The target was a carboxypeptidase regulatory-like domain-containing protein from Pirellulaceae.

Target sequence: MKNRFLVVLLFGSLLLVGCQGGDTEAVTGTVTLDGTPLPNAEIVFTPEEGGRPGSAITNDSGKYDLRYTVDKPGAPAGKYTVVIRTGTSKLGSDGSEVKVPEVVPAKYNRKTELTAEIIDGRTNQFDFDLKSSN

Starting antibody Fv, with VH and VL each numbered sequentially: VH: EVQLVQSGAEVKKPGSSVKVSCKASGYDFGSDYISWVRQAPGQGLEWMGEIYPLLDTTYYAQKFQGRVTITADESTSTAYMELSSLRSEDTAVYYCARRLQVGVGILYWGQGTLVTVSS VL: NFMLTQPHSVSESPGKTVTISCTRSSGSITENSVQWYQQRPGSAPTTVIYRDDKRRSGVPDRFSGSIDSSSNSASLTISGLKTEDEADYYCQSYDDSLIEWVFGGGTKLTVL

Here is the predicted structure of the unmutated complex.
């Protein structure tokens, strides 16, 4: 049985099985800053209804694949507040902390305006085209 | 360098509350979680909860749900842990700790705050 | 939810090797990374191992961490024991179902 018909039954009786599992949904996307891929940025999806956030680090192409845990990709379906920043601490190969400058404006982290809704049974791709603006 | 400096020791009576502060410096305070961990005399480490200051998001261990409140003030780079309805078994050293990603865990610990609960 | 079980104490002579186990009671030890902390008497803990087997800066390479999926356990191994290694050691991992951090009960290492 498939979850596809749940969309058709949004306001009525729903067939259960398709929403089964409380499992995570795959979440991917890209991040750019002023049109350029933004590598090594932390992206955090924090659920509006509470619960564990999902997070990722963008690669050299600005792409991310959200993680719920080390072994579980994605995040549960629901509405999320999204934070993107580069000023995070990282551990270097020798186990020491490396400071990275923040280049992402506050409107995408401390005062984030970014949101996303993760939907069961759909492609959850969220691309964030950020502007340094000023 | 990163420092987490906690408020001084407290002596409390049963039934009262205690609020321990943790002032962070040397990093972007909002960027990582602040965990609270306690240790009763001669006992092991016990996680109490944590806060993500950037979004003011808190998580509590079920054992302390309803008695513990964790807050943060970004303007002073300070986290707080308040434990209410104190009992003698709450006598412990309370640590704040900077927790990075789940795979890394705690990287820096505060010096600890002894809270003694006695009549 | 799960517990992390450690031996209460271990002892060994200087120069020898000791292994401290950390066994997960339910679910797989590989679900989340294991950290190890060292606590000397009267001091706050310090991090020695993260991500199962990575050493924190300043930790000697005689400290190593490992995972054994078949016994559902993590291990901290300290070779070339020194008297300064005498401390309490705690493992830690994350419980996804409870959204909680779990510490092991701790192991007192005595270097005789």
């Amino acid at each position: 049985m498939k979850n596809r018909f749940l969309v058709v039954l949004l306001f009525g009786s729903l067939l259960l099985v398709g929403c089964q599992g409380g499992d995570t949904e795959a979440v991917t996307g890209t991040v750019t800053l002023d049109g350029t891929p933004l590598p090594n940025a932390e992206i955090v999806f924090t659920p509006e209804e509470g619960g564990r956030p999902g997070s990722a680090i963008t690669n050299d192409s600005g792409k991310y694949d959200l993680r719920y845990t080390v072994d579980k990709p994605g995040a549960p379906a629901g509405k999320y507040t999204v934070v993107i920043r580069t000023g995070t601490s990282k551990l270097g190969s020798d186990g020491s902390e490396v400071k990275v400058p923040e280049v992402v404006p506050a409107k995408y982290n401390r005062k984030t305006e970014l949101t996303a809704e993760i939907i069961d049974g759909r492609t959850n791709q969220f691309d964030f085209d950020l502007k340094s603006s000023n | 360098e990163v420092q987490l400096v906690q408020s001084g020791a407290e002596v409390k009576k049963p039934g009262s509350s205690v609020k321990v502060s943790c002032k962070a410096s040397g990093y972007d305070f909002g960027s990582d979680y602040i965990s609270w961990v306690r240790q009763a005399p001669g006992q092991g480490l016990e996680w109490m909860g944590e806060i993500y200051p950037l979004l003011d998001t808190t998580y509590y261990a079920q054992k302390f749900q309803g008695r513990v409140t964790i807050t943060a003030d970004e303007s002073t780079s300070t986290a707080y842990m308040e434990l209410s309805s104190l009992r003698s078994e709450d006598t412990a050293v309370y640590y704040c700790a900077r927790r990075l990603q789940v795979g890394v865990g705690i990287l820096y610990w505060g010096q600890g705050t002894l809270v003694t609960v006695s009549s | 939810n799960f517990m992390l079980t450690q031996p209460h104490s271990v002892s060994e002579s200087p120069g020898k090797t000791v292994t401290i186990s950390c066994t997960r009671s339910s679910g797989s030890i590989t679900e989340n990374s294991v950290q190890w902390y060292q606590q000397r008497p009267g001091s706050a803990p310090t991090t020695v191992i993260y991500r199962d087997d990575k050493r924190r800066s300043g930790v000697p390479d005689r400290f190593s961490g490992s995972i054994d999926s078949s016994s559902n356990s993590a291990s901290l191994t300290i070779s070339g024991l020194k008297t300064e290694d005498e401390a309490d050691y705690y493992c830690q991992s994350y419980d996804d179902s409870l959204i909680e951090w779990v510490f092991g009960g701790g192991t007192k290492l005595t270097v005789l």

All structures and binding outcomes here were predicted by computer rather than measured.

The first variant changed VH leucine 54 to glutamine, and the predicted verdict for binding was a large impairment. The leucine, in CDR-H2, had rested against target Arg85 and Arg110, probably on the hydrocarbon stems of their side chains. A polar amide may have suited that surface poorly, though the variant gave no reliable pose to inspect. The starting sequence remained the working design.

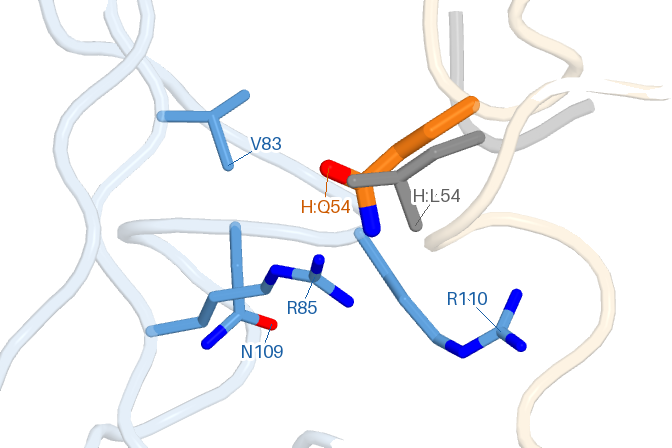
VH leucine 54 to glutamine, with the old side chain gray, the new one orange, and target Val83, Arg85, Asn109 and Arg110 blue. These views use one predicted model apiece and draw its polar contacts as dashes; the text follows the consensus of the predictions, so the two can differ.

Relative to the working design, changing VL tyrosine 94 to tryptophan weakened the predicted association. The CDR-L3 tyrosine had lain against target Arg52. The larger ring may have fitted less well there, but the complex could not be modelled with confidence. Tyrosine was retained.

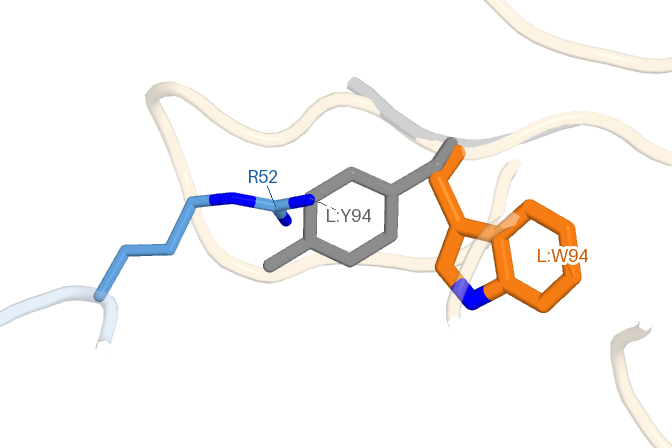
VL tyrosine 94 to tryptophan beside target Arg52, with the variant laid onto the earlier design's pose.

The joint effect of VH aspartate 28 to lysine and VH tyrosine 52 to isoleucine was a reduction in predicted binding. The CDR-H1 aspartate had formed a salt bridge with target Arg110, while the CDR-H2 tyrosine had grazed target Val44 and Arg85. Repulsion between lysine and arginine was a plausible cause, but the pose was uncertain and the edits were not separated. Neither was kept.

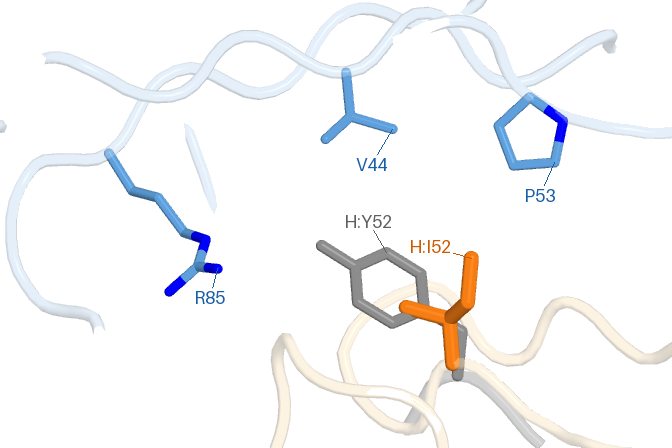
VH tyrosine 52 to isoleucine near target Val44, Pro53 and Arg85.

A variant combining VH leucine 54 to tryptophan with VH glycine 103 to arginine greatly improved predicted binding. The tryptophan kept the leucine's contacts with target Arg85 and Arg110 and extended to Val83 and Asn109. A broad indole ring can both cover nonpolar surface and interact favorably with arginine. In CDR-H3, the new arginine brushed target Arg52, Ser55 and Arg67, where glycine had made no consistent contact.

Elsewhere, VH Asp32 gained a salt bridge with target Arg85, and VH Leu100 settled against target Ser89 and Leu91. Packing was lost between VH Val104 and target Leu91, and between VL Ser57 and target Gly95. Both edits entered the working design.

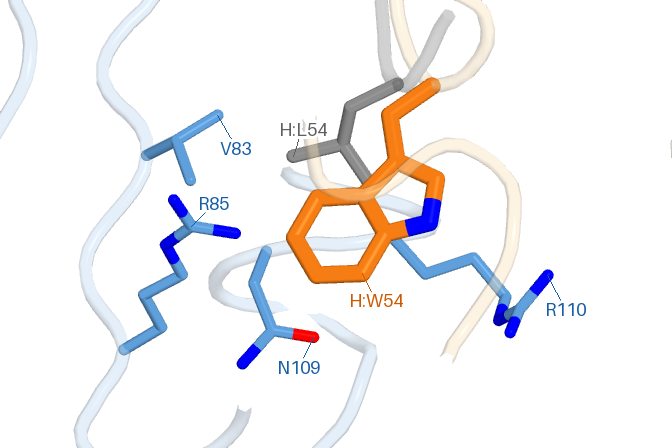
VH leucine 54 to tryptophan among target Val83, Arg85, Asn109 and Arg110.

Returning VH tryptophan 54 to leucine in the working design shifted predicted binding sharply for the worse. Of the ring's four target partners, leucine held only Arg110. VH Asp32 also lost its salt bridge to target Arg85, although VH Gln101 gained contact with target Val44. Because VH Arg103 stayed in place, this variant isolated a large contribution from the tryptophan, which was retained.

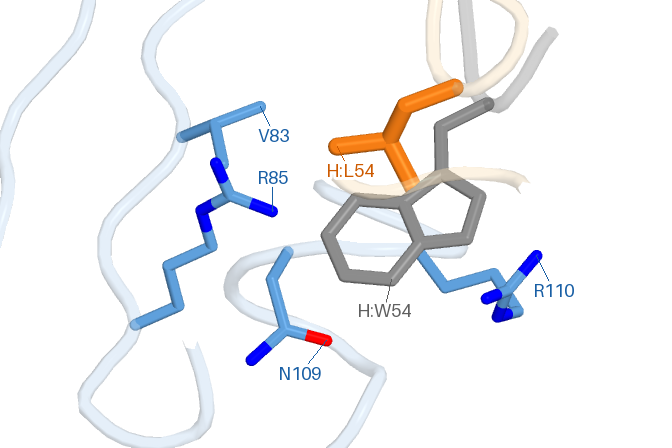
VH tryptophan 54 to leucine among target Val83, Arg85, Asn109 and Arg110.

When VH tryptophan 54 to leucine was introduced with VL asparagine 32 to aspartate, the computed verdict was impaired binding. This time leucine reached target Val83, Asn109 and Arg110, but it still missed Arg85, whose salt bridge with VH Asp32 was again absent. In CDR-L1, the new aspartate replaced a hydrogen bond to target Arg52 with a salt bridge, while VL Asp96 lost its own bridge to that arginine. The added charge therefore seemed to exchange one pairing for another. Both edits were dropped.

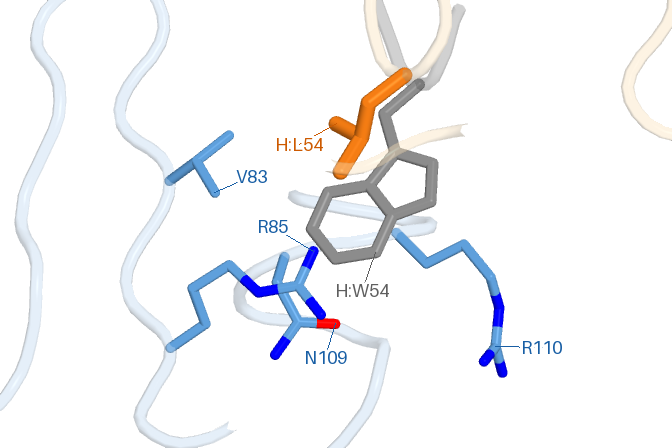
VH tryptophan 54 to leucine in the paired variant, with target Val83, Arg85, Asn109 and Arg110.

Changing VL asparagine 32 to tyrosine weakened the modelled association relative to the working design. The ring lay against target Arg52 and Thr69, but that arginine lost both the asparagine's hydrogen bond and its salt bridge with VL Asp96. The added packing apparently did not make up for the disturbed polar contacts, and asparagine stayed.

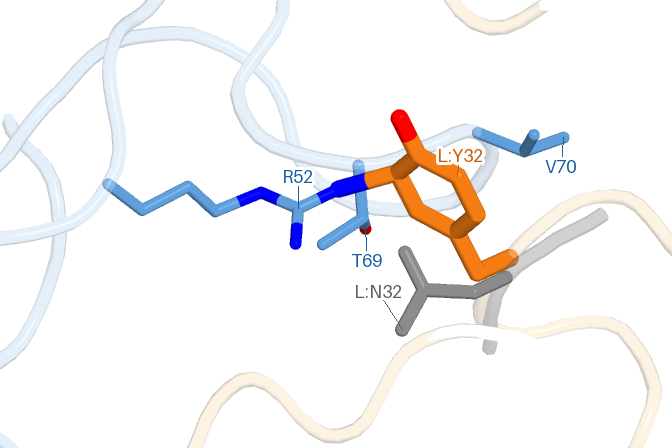
VL asparagine 32 to tyrosine near target Arg52, Thr69 and Val70.

The effect of VL aspartate 96 to serine, judged against the working design, was a large reduction in predicted binding. Short, neutral serine could not reproduce the CDR-L3 aspartate's salt bridge with target Arg52. No dependable pose emerged, so it was unclear whether that bridge or some other role of the aspartate mattered most. The edit was set aside.

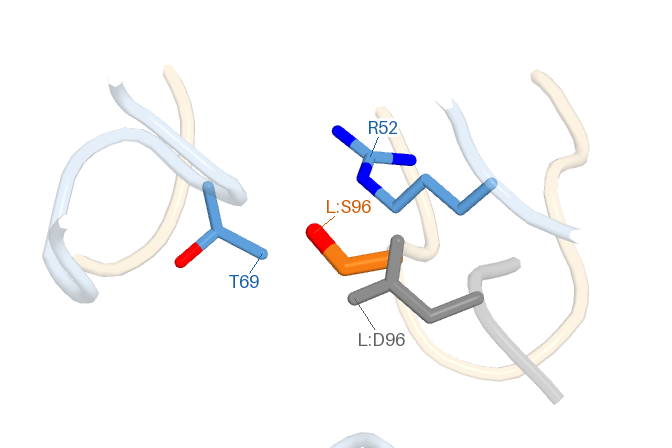
VL aspartate 96 to serine near target Arg52 and Thr69.

The variant carrying VH tryptophan 54 to valine and VL isoleucine 99 to histidine greatly reduced predicted binding. Valine was probably too small to span the tryptophan's patch, and histidine put a polar ring where the CDR-L3 isoleucine had covered target Gly51. With two edits and no trustworthy pose, the loss could not be apportioned. Neither was carried forward.

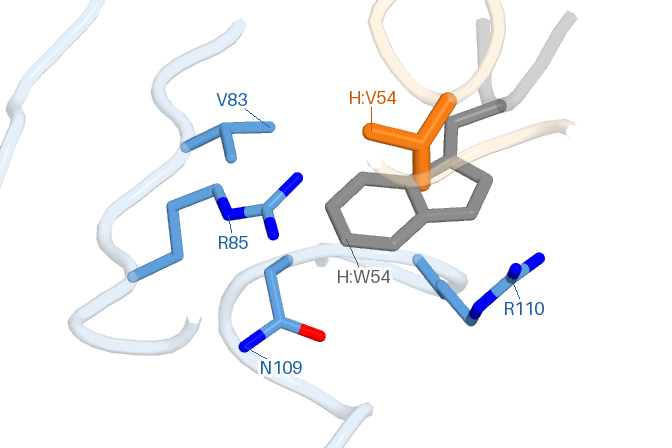
VH tryptophan 54 to valine among target Val83, Arg85, Asn109 and Arg110.

VH tyrosine 52 to histidine, when placed in the working design, caused a strongly unfavorable shift in predicted binding. Tyrosine had only skimmed target Val83, and histidine made no lasting contact. VH Leu55 came away from target Thr81, while VH Arg103 gained a hydrogen bond to the backbone of target Tyr68. These small changes did not explain so large a loss, though the tyrosine may have supported the shape of CDR-H2. It was left in place.

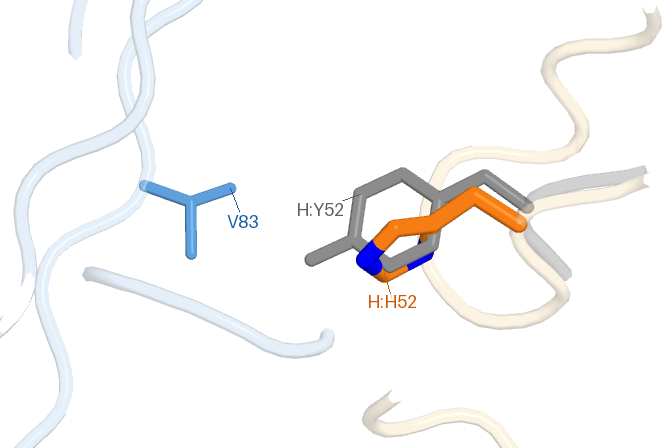
VH tyrosine 52 to histidine near target Val83.

With VH tyrosine 59 changed to leucine, the prediction was an impairment of binding. The CDR-H2 tyrosine had both covered target Gly51 and hydrogen-bonded to its backbone, whereas leucine scarcely reached it. Losing the ring's reach and its hydroxyl probably outweighed contacts gained elsewhere with target Gly95 and Lys99. The working design was unchanged.

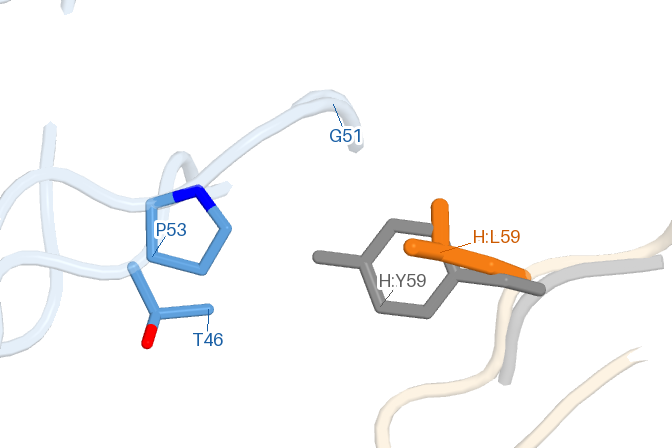
VH tyrosine 59 to leucine near target Thr46, Gly51 and Pro53.

Together, VH tyrosine 27 to tryptophan and VL glutamate 31 to threonine strengthened the predicted association. The CDR-H1 tryptophan lightly touched target Lys99, where tyrosine had had no stable partner, and neighboring VH Gly26 gained a backbone hydrogen bond to that lysine. In CDR-L1, the glutamate's backbone hydrogen bond to target Asp71 gave way to threonine packing against target Thr69 and pairing backbone to backbone with Val70. Both edits joined the working design, their separate shares unresolved. VL Asp96 lost its salt bridge to target Arg52, so that bridge appeared dispensable here.

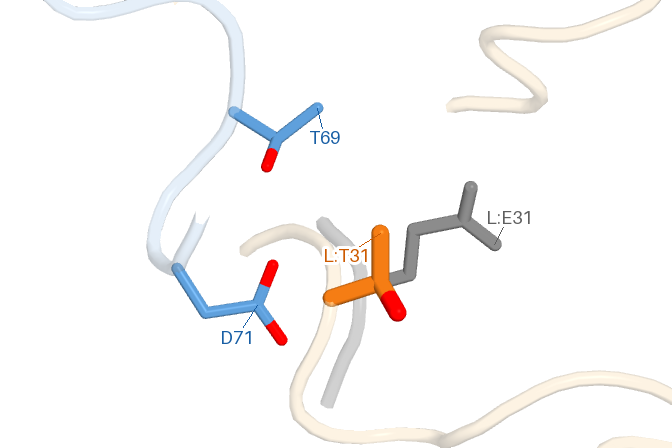
VL glutamate 31 to threonine near target Thr69 and Asp71.

The effect of VL threonine 31 to lysine was a reduction in computed binding. Packing against target Thr69 and the backbone bond with Val70 dwindled to glancing contacts with those residues and Asp71. Lysine formed no salt bridge with that aspartate, suggesting that a compact fit mattered more than an opposite charge. Threonine was kept.

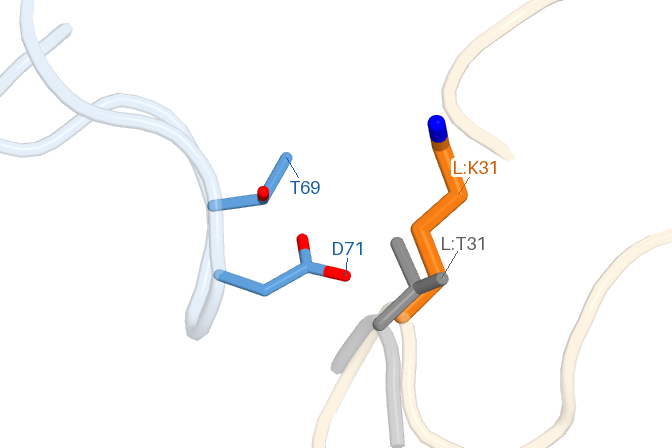
VL threonine 31 to lysine near target Thr69 and Asp71.

The variant pairing VH tryptophan 54 to isoleucine with VL threonine 31 to glutamate reduced predicted binding steeply. Isoleucine touched only target Val83. Glutamate preserved the backbone bond with target Val70 but gave up the packing against Thr69, while VL Asp96 regained its bridge to target Arg52. The loss was consistent with earlier removals of the indole, although either edit could have contributed. Both were discarded.

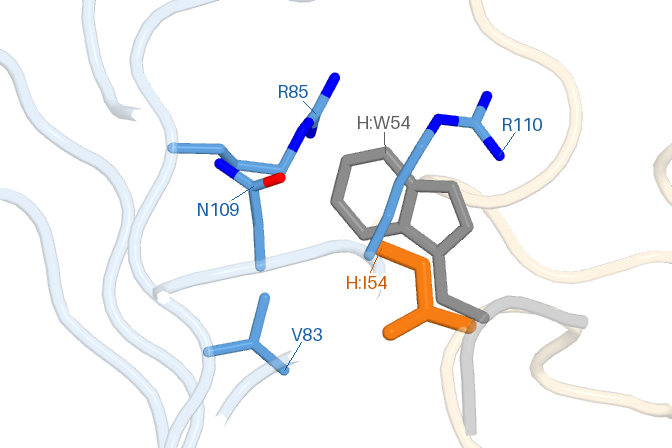
VH tryptophan 54 to isoleucine among target Val83, Arg85, Asn109 and Arg110.

Placed in the working design, VH tryptophan 54 to isoleucine and VL isoleucine 99 to valine shifted predicted binding far downward. Valine preserved the contacts with target Gly51 and Arg52, while VH Ile54 reached only target Val83 and Arg110. Target Arg85 lost its bonds to VH Ser31 and Asp32 and paired with VH Asp28 instead. This pointed toward the VH edit without isolating it, and neither edit was adopted.

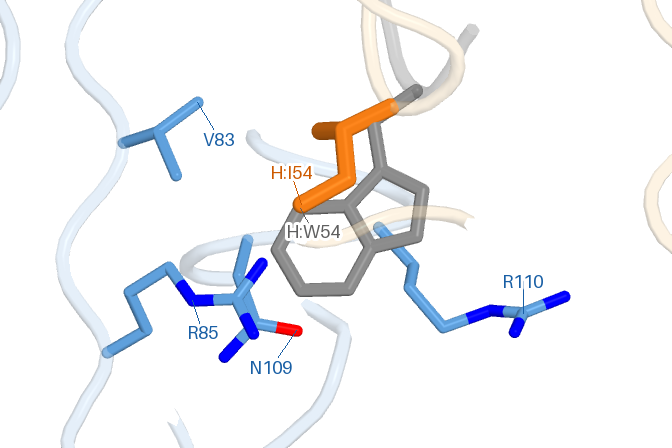
VH tryptophan 54 to isoleucine in this variant, with target Val83, Arg85, Asn109 and Arg110.

When VL serine 33 to tyrosine was introduced, the predicted verdict for binding was an improvement. The CDR-L1 serine had hardly reached target Val70, whereas the ring rested against it, plausibly burying more nonpolar surface. VH Leu100 also gained a backbone hydrogen bond to target Arg85, and VH Arg103 came to lie against target Thr69. The edit entered the working design.

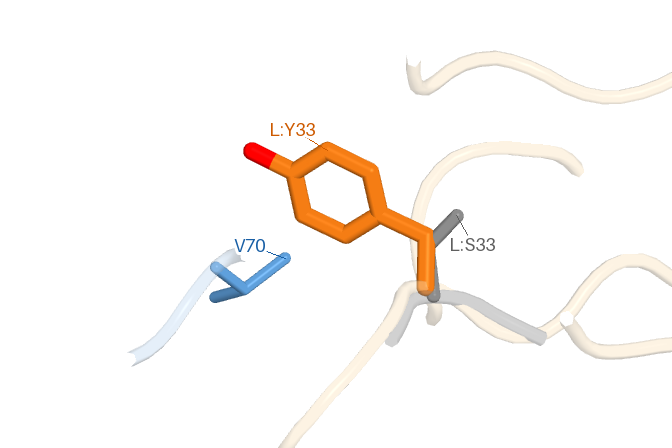
VL serine 33 to tyrosine beside target Val70.

Relative to that design, VL aspartate 96 to glutamine weakened the predicted association. The aspartate had been sitting against target Thr69, while glutamine merely grazed target Arg52. VH Leu100 also lost its contacts with target Arg85 and Glu97. Since the aspartate had no salt bridge to lose at this stage, its value may have included local fit or loop shape. It was retained.

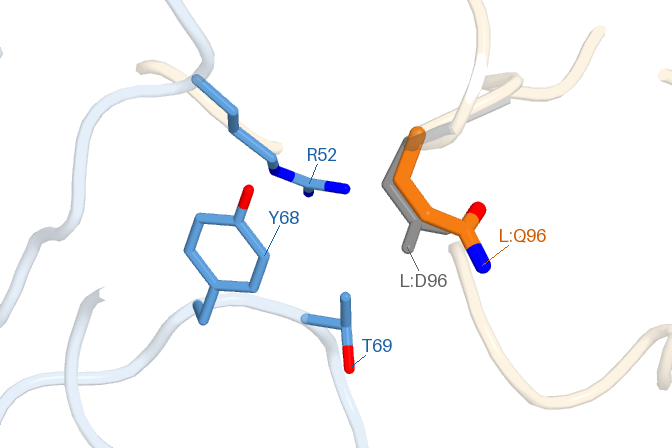
VL aspartate 96 to glutamine near target Arg52, Tyr68 and Thr69.

The best design overall carried VH tyrosine 27 to tryptophan, leucine 54 to tryptophan and glycine 103 to arginine, with VL glutamate 31 to threonine and serine 33 to tyrosine. It was predicted to bind far better than the start, and its interface was modelled with confidence.

Final sequences: VH: EVQLVQSGAEVKKPGSSVKVSCKASGWDFGSDYISWVRQAPGQGLEWMGEIYPWLDTTYYAQKFQGRVTITADESTSTAYMELSSLRSEDTAVYYCARRLQVRVGILYWGQGTLVTVSS VL: NFMLTQPHSVSESPGKTVTISCTRSSGSITTNYVQWYQQRPGSAPTTVIYRDDKRRSGVPDRFSGSIDSSSNSASLTISGLKTEDEADYYCQSYDDSLIEWVFGGGTKLTVL

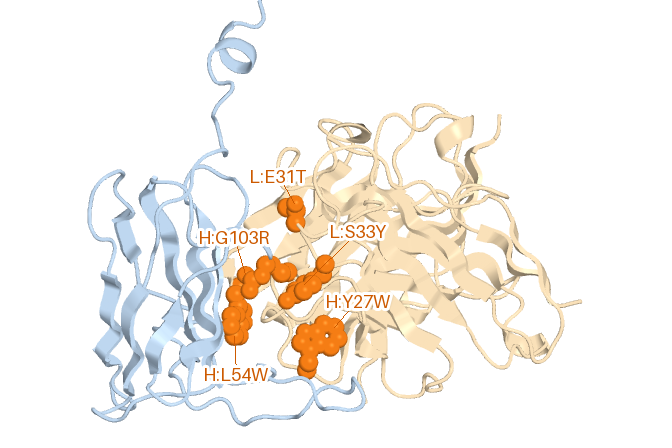
The whole final complex, with the target pale blue, the binder pale orange and the side chains that differ from the start as orange spheres.

The predictions most clearly favored tryptophan at VH 54, spanning target Val83, Arg85, Asn109 and Arg110, with VH Ser31 and Asp32 bonding to Arg85. Nearby, they preferred tyrosine at VH 59 to reach the backbone of target Gly51, and tyrosine at VH 52 despite its sparse contacts. In the final model, CDR-H3 set VH Arg98 and Tyr108 against target Glu97, VH Leu107 against target Leu91, and VH Arg103 against target Ser55, Arg67 and Thr69, although none of these was tested alone.

On VL, the predictions favored polar Asn32 and aromatic Tyr94 around target Arg52, compact Thr31 and short, acidic Asp96 beside target Thr69, and a tyrosine ring at position 33 over target Val70. They argued against aliphatic or small polar residues at VH 54, histidine at VH 52, leucine at VH 59, bulkier replacements at VL 32 and 94, lysine at VL 31, and neutral substitutes for VL Asp96.